A protein surface that mixes positive charge with exposed hydrocarbon poses a double problem. A binder must cover the nonpolar groups while leaving the charged ones in contact with water or a suitable partner. Ribonuclease P protein component 4 from candidate division MSBL1 offers such a site, with arginines lying among leucines, isoleucines and prolines. The binder here is a nanobody. All structures and outcomes come from computation, not from experiment.

The target sequence is MGKMAGRSDLKKIALERVERLLDFASSVFKRRPDLAHRYAELAWKIKTRYNLRLPRRFKRKFCRKCQSFWAPGETCRVRLRPSSPPHLAITCLKCGYVQRIPYKE

The starting nanobody is QVQLVETGGGLVQAGGSLRLSCAASGRTRRTNIYAWFRQAPGTEREFVALIVLDLLEYYADSVKGRFVISRDNDKNMAYLQMNSLKSEDTAIYYCGASRSFELGNEVDDSYIKYWGQGTQVTVSS

Predicted complex (target, then binder):
Amino acid sequence: MGKMAGRSDLKKIALERVERLLDFASSVFKRRPDLAHRYAELAWKIKTRYNLRLPRRFKRKFCRKCQSFWAPGETCRVRLRPSSPPHLAITCLKCGYVQRIPYKE
Amino acid sequence: QVQLVETGGGLVQAGGSLRLSCAASGRTRRTNIYAWFRQAPGTEREFVALIVLDLLEYYADSVKGRFVISRDNDKNMAYLQMNSLKSEDTAIYYCGASRSFELGNEVDDSYIKYWGQGTQVTVSS
């Protein structure tokens, strides 16, 4: 009870902080892309430290290789490929990393 | 082979909320992407929001933070929850769907293969 409940509370607080950082990154990206990337890097550090499962709206907000903030069309490119095998491909335009996420048709 | 029907449009006061629904039928395995576009008279059709599988959501800057796209794959439905509506949101809203997709600097509607007939949203001041 105590360790599981205490750990759940810490993860909830950490998740709120990650969400706030990624929202800040989104809001400042156009005028301060350097700051958006810093916020994304910090969010990634918190996510990995607490082994967080992020909500869908935040899962693809940053590169897992270079931790850059992902803004589609500017810092990443997104393609849904329905063949051989079906996958979502997200290409980081900062470092060239391609994240491939398979899906079933 | 995919039919899309939008519902939920109507007249709403500025600051209010409205929820649009898009029902897909036919070969719904081809609805990997749902998107909402809108068009006001005398303007080009503009992107509003899209959802790719259960993996990624993307919004136009003009609606970010106010609109939420979602989907229910068991019911073959997509939804657009529109909050804090402004008169500038007045338009015909179209649901679109596609099997494949590319997102670059802007959403290219040429990837959208299936379109609904549209539903009117009117925001009064």

Numbering is sequential along each chain and follows no antibody scheme. In the starting model, the binder's CDR3 runs along a target strand, with backbone hydrogen bonds from binder F101 to target L80 and from binder L103 to target V78. CDR1 also meets target L80, while CDR2 covers neighbouring nonpolar residues. Each step introduces mutations into the running best.

The first step combines N32D in CDR1 with L56K in CDR2. Against the running best, the pair is predicted to leave the nanobody a far poorer binder. Binder N32 rests on target L80, and binder L56 on target R60 and V78, but the variant cannot be placed reliably. Both mutations bring charge to nonpolar contacts, and the lysine would also face an arginine, so either could be responsible.

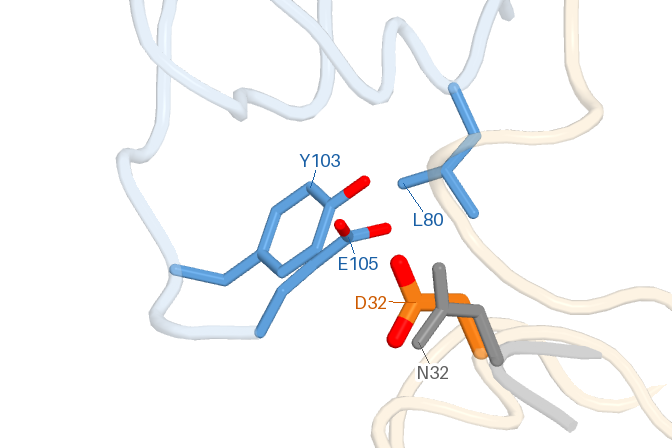
N32D, laid onto the earlier pose near target L80, Y103 and E105, with the old side chain gray, the new one orange and target residues blue. In every panel, a dashed line is a polar contact in that particular model; a bond that most other predictions lack is treated as absent in the text.

The next step makes N32L, L53F, D54Q and E102Y. Put simply, these are expected to make the binder stick much less tightly, and no dependable binding geometry emerges. In CDR3, the tyrosine cannot keep the salt bridge from binder E102 to target R79. That is one plausible cost, but the other mutations alter positions beside target L80, Y103 and R56, and their effects cannot be separated.

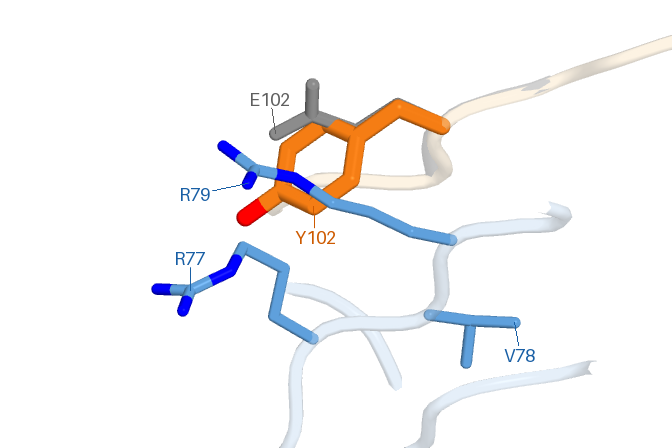
E102Y, laid onto the earlier pose near target R77, V78 and R79.

S100E and N105G, both in CDR3, have the computed outcome of stabilizing the complex, and they are carried forward. The glutamate lies against target P82 as the serine does, the glycine only grazes target G73 where the asparagine makes fuller contact, and binder L53 gains contact with target L80. Added negative charge may suit this basic site, or glycine may let the loop settle, but neither mutation is tested alone.

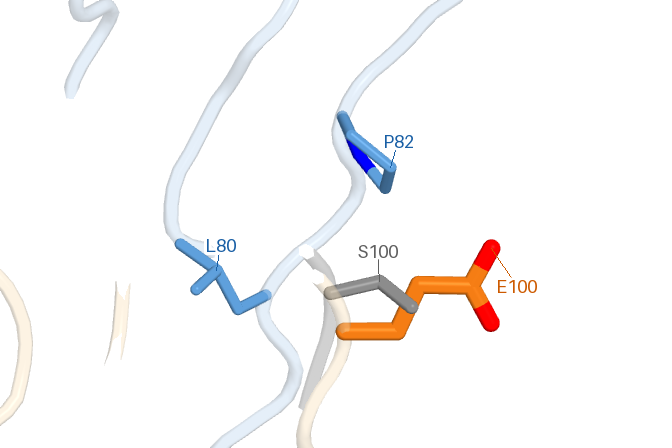
S100E beside target L80 and P82.

Against the new running best, L55I, Y58F, R99I and G105L are predicted to give a far poorer binder, whose position on the target is uncertain. R99I removes the salt bridge to target E105, L55I reshapes a CDR2 side chain lying against target R56, L88 and I101, and G105L adds bulk near target G73. Y58F removes a hydroxyl near target P72. The loss belongs to the set as a whole.

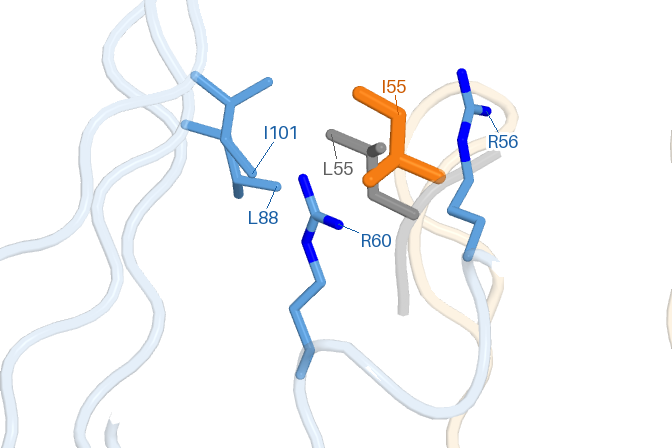
L55I among target R56, R60, L88 and I101.

L55S, made alone, is expected to make the binder stick less tightly. The leucine reaches target R56, L88 and I101, whereas the serine merely brushes target R56 and R60. Binder L53 picks up contact with target L88, apparently without making up the difference. The likely lesson is that this patch needs a nonpolar side chain long enough to cover it.

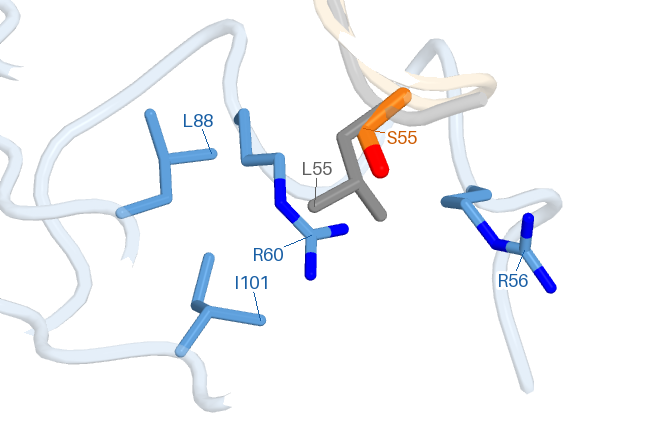
L55S among target R56, R60, L88 and I101.

The computed outcome of F101L is a complex of about the same stability, and the mutation is not kept. The backbone hydrogen bond to target L80 survives, although the side chains at binder positions 101 and 53 lose contact with that residue. Binder L103 gains contact with target V78. Position 101 seems to contribute more through its main chain than through its ring.

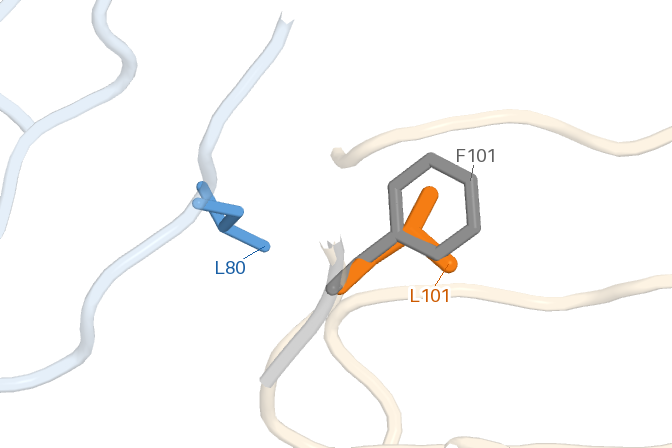
F101L beside target L80.

Against the running best, G105Y is predicted to leave a poorer binder. For all its size, the tyrosine only skims target G73 and E74, and binder F101 loses its side-chain contact with target L80. A bulky residue here may disturb CDR3 while burying little surface in return.

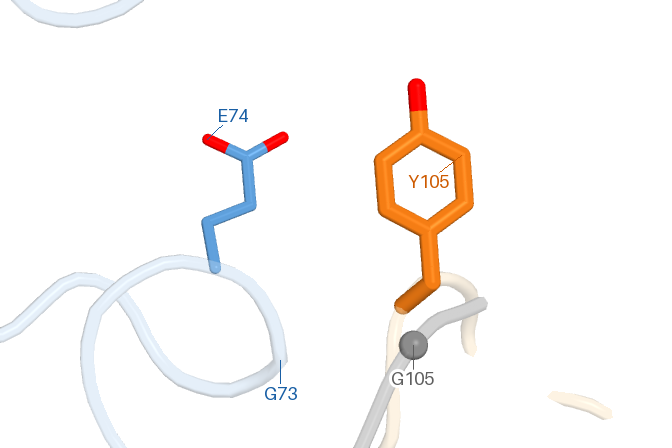
G105Y beside target G73 and E74.

Put simply, Y58D in CDR2 is expected to make the binder stick more tightly, and it joins the running best. The aspartate keeps the tyrosine's contact with target P72. The gains appear elsewhere, as binder V52 reaches target L88 and binder E102 forms a salt bridge with target R81. A smaller, acidic residue may let the nanobody seat differently on the basic surface, although the aspartate forms no salt bridge itself.

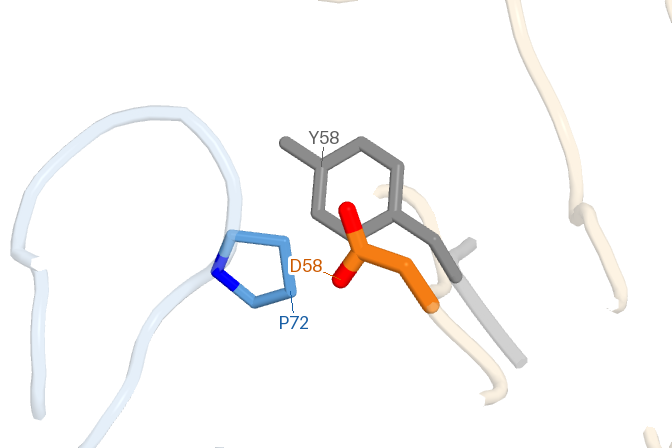
Y58D beside target P72.

The computed outcome of L55D is a strongly destabilized complex with no trustworthy arrangement of the partners. Target R56 and R60 are close by, but the leucine being replaced covers target L88 and I101. Putting a carboxylate against those hydrocarbons probably costs more in lost hydration than the arginines can repay, which would explain why aspartate fares even worse than serine.

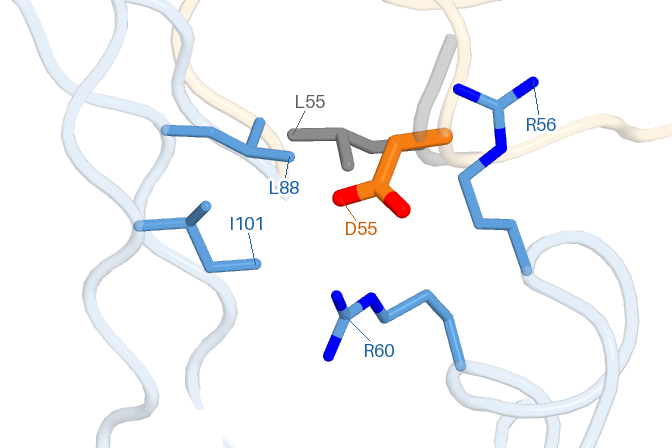
L55D, laid onto the earlier pose among target R56, R60, L88 and I101.

Against the running best, L56Y, D58G, F101Y and G105M together are predicted to leave a far poorer binder, and its placement is unresolved. Binder L56 now sits against target V78 and I90, where a tyrosine may be too large. The set also removes the favorable aspartate by target P72, adds a hydroxyl near target L80 and puts bulk at binder position 105, so several explanations compete.

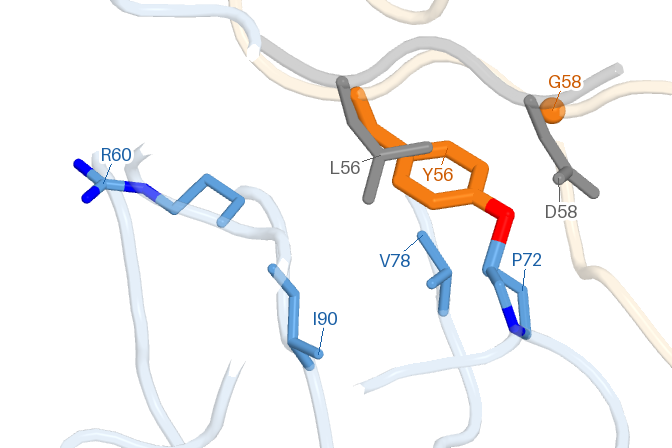
L56Y and D58G near target R60, P72, V78 and I90.

With D58Y, E100S, L103I and G104T, the binder is expected to stick about as before, and the running best stands. The restored tyrosine donates a hydrogen bond to the backbone of target P72. The isoleucine keeps the main-chain bond to target V78 and adds side-chain contact there, while the threonine rests on target R77, which glycine hardly reaches. Binder I33 gains contact with target L80, but binder L53 and F101 lose theirs, and binder V52 leaves target L88. Gains and losses may simply cancel.

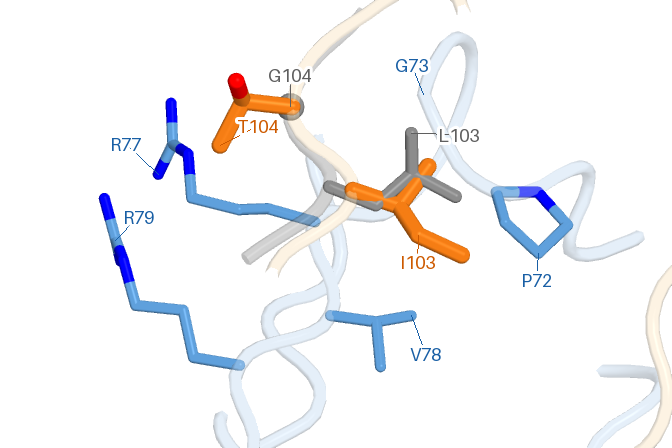
L103I and G104T along target P72, G73, R77, V78 and R79.

N32Y, V52N, F101W and G104K have the computed outcome of greatly destabilizing the complex, leaving no reliable model of the interface. Binder N32, V52 and F101 all converge on target L80, so larger rings and a polar amide may crowd or mismatch that spot. The lysine would also bring positive charge near target R77. No single cause can be identified.

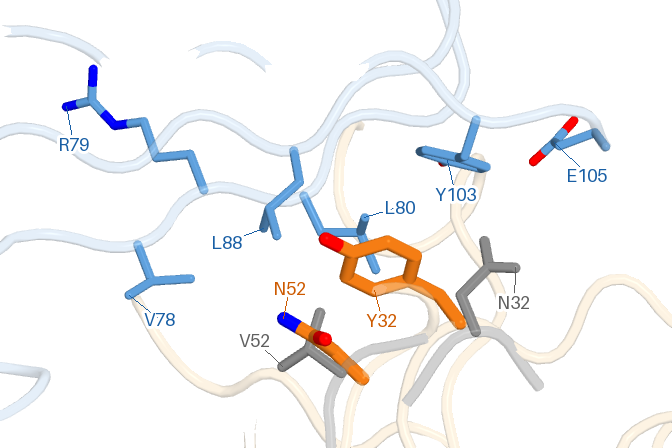
N32Y and V52N, laid onto the earlier pose near target V78, L80, L88 and Y103.

Against the running best, L56T with L103W is predicted to give a far poorer binder. The threonine holds no lasting contact, where the leucine covers target V78 and I90. The tryptophan still meets target P72 and keeps the backbone bond to target V78. However, binder V52 leaves target L88, binder D58 leaves target P72, and the bridge from binder E102 to target R81 disappears. Too little bulk at one position, too much at the other, or both may shift the fit.

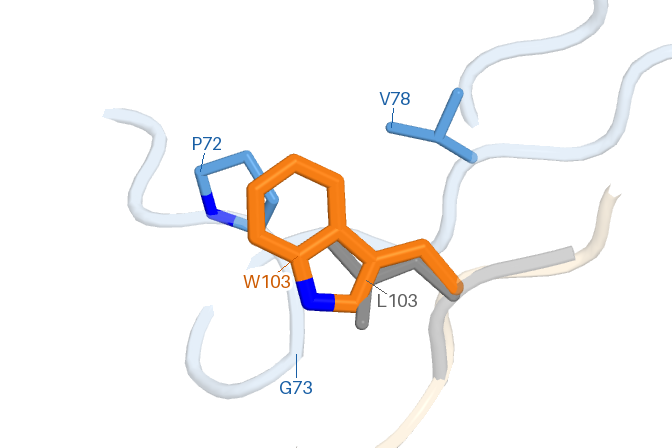
L103W beside target P72, G73 and V78.

Put simply, D54N in CDR2 should leave the binder sticking much as before, according to the prediction, and it is not retained. The asparagine lies against target R56 just as the aspartate does. Since the two are similar in shape, the charge at this position appears to matter little.

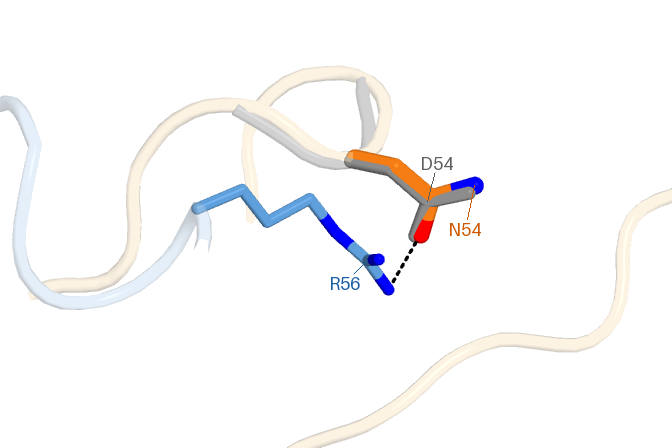
D54N beside target R56.

The computed outcome of N32L, E57Q, D58W and L103S is a severely destabilized complex whose geometry is in doubt. Serine removes most of the hydrocarbon that binder L103 lays over target P72 and G73, and tryptophan adds bulk by the same proline. The set also neutralizes a glutamate near target R57 and changes the residue facing target L80. Every variant altering binder N32 has fared badly, but always with other mutations present.

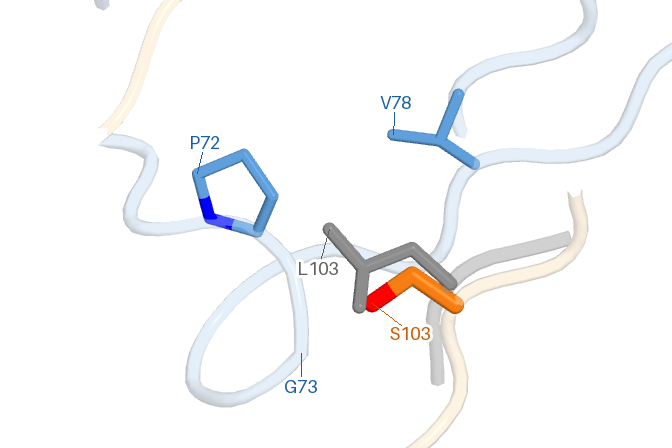
L103S beside target P72, G73 and V78.

Against the running best, V52I with E100S is predicted to leave an essentially unchanged binder, and the pair is set aside. The isoleucine contacts target L80 and L88 as the valine does, and the serine still meets target P82. The contact of binder F101 with target L80 and the bridge from binder E102 to target R81 are lost without evident penalty, so neither appears indispensable.

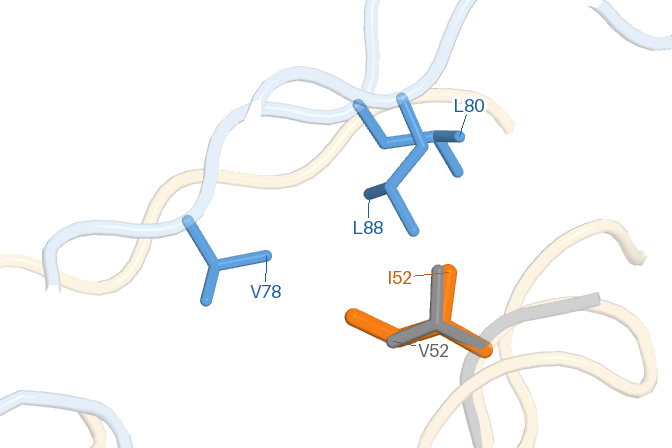
V52I among target V78, L80 and L88.

F101L, now tried in the design carrying D58, is again expected to leave the binder sticking about as tightly, and phenylalanine stays. The leucine keeps the backbone bond to target L80 but not the side-chain contact. Binder I33 moves against target L80, and binder L103 loses touch with target G73. The ring again looks replaceable.

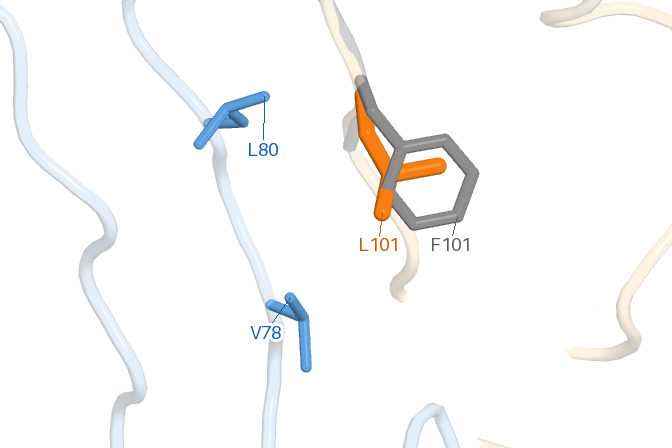
F101L beside target V78 and L80.

V52I, L56M, L103I and G104T have the computed outcome of stabilizing the complex, and all are carried forward. Binder I52 keeps target L80 and L88, while M56 bridges target P72 and V78, giving up the leucine's contact with target I90. Binder I103 also covers target P72 and V78 and preserves the backbone bond, and T104 rests on target R77. Binder F101 loses its side-chain contact with target L80. Closer filling around the proline and valine is a reasonable explanation. Only L56M is absent from the earlier neutral combinations, but it is never tested alone and cannot take sole credit.

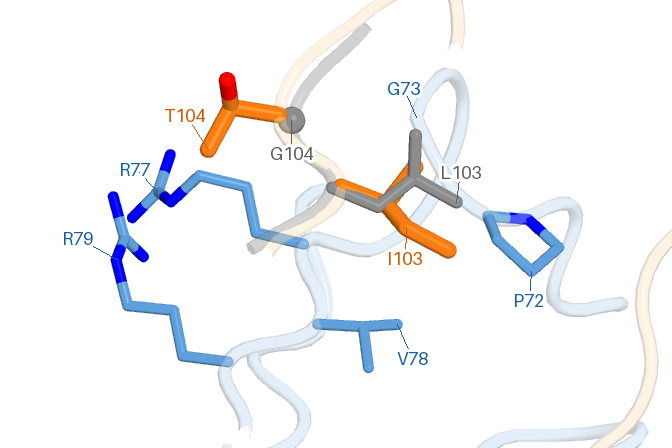
L103I and G104T along target P72, G73, R77, V78 and R79.

This design is the best overall. It carries V52I, L56M, Y58D, S100E, L103I, G104T and N105G, has a confidently modelled interface, and is predicted to bind far better than the starting nanobody.

Its sequence is QVQLVETGGGLVQAGGSLRLSCAASGRTRRTNIYAWFRQAPGTEREFVALIILDLMEDYADSVKGRFVISRDNDKNMAYLQMNSLKSEDTAIYYCGASREFEITGEVDDSYIKYWGQGTQVTVSS

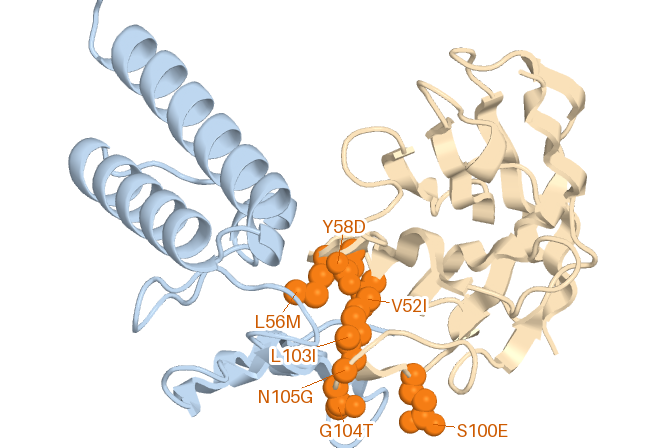
The whole final complex, with the target pale blue, the binder pale orange and the side chains that differ from the start as orange spheres.

The predictions favor a binder that pairs with the target's strand and covers the hydrocarbon beside it. Binder positions 101 and 103 supply backbone hydrogen bonds to target L80 and V78, with phenylalanine or leucine acceptable at 101 and leucine or isoleucine at 103. The clearest side-chain preference is leucine at binder position 55, over target L88 and I101. Valine or isoleucine at binder position 52 covers target L80 and L88, and methionine or leucine at 56 covers target V78. Aspartate is favored at 58, glycine at 105, and threonine at 104 fits against target R77.

Around this core, the final model pairs binder D54 with target R56, binder E57 with target R57, framework D61 with target K30, binder E102 with target R79 and R81, and binder R99 with target E105. Not all of these need be essential, since neutralizing D54 has little predicted effect. The predictions argue against serine or aspartate at binder position 55 and tyrosine at 105. More tentatively, because the evidence comes from combined mutations, they discourage replacing binder N32, putting polar or charged residues at 52 or 56, and straying far from leucine's size at 103.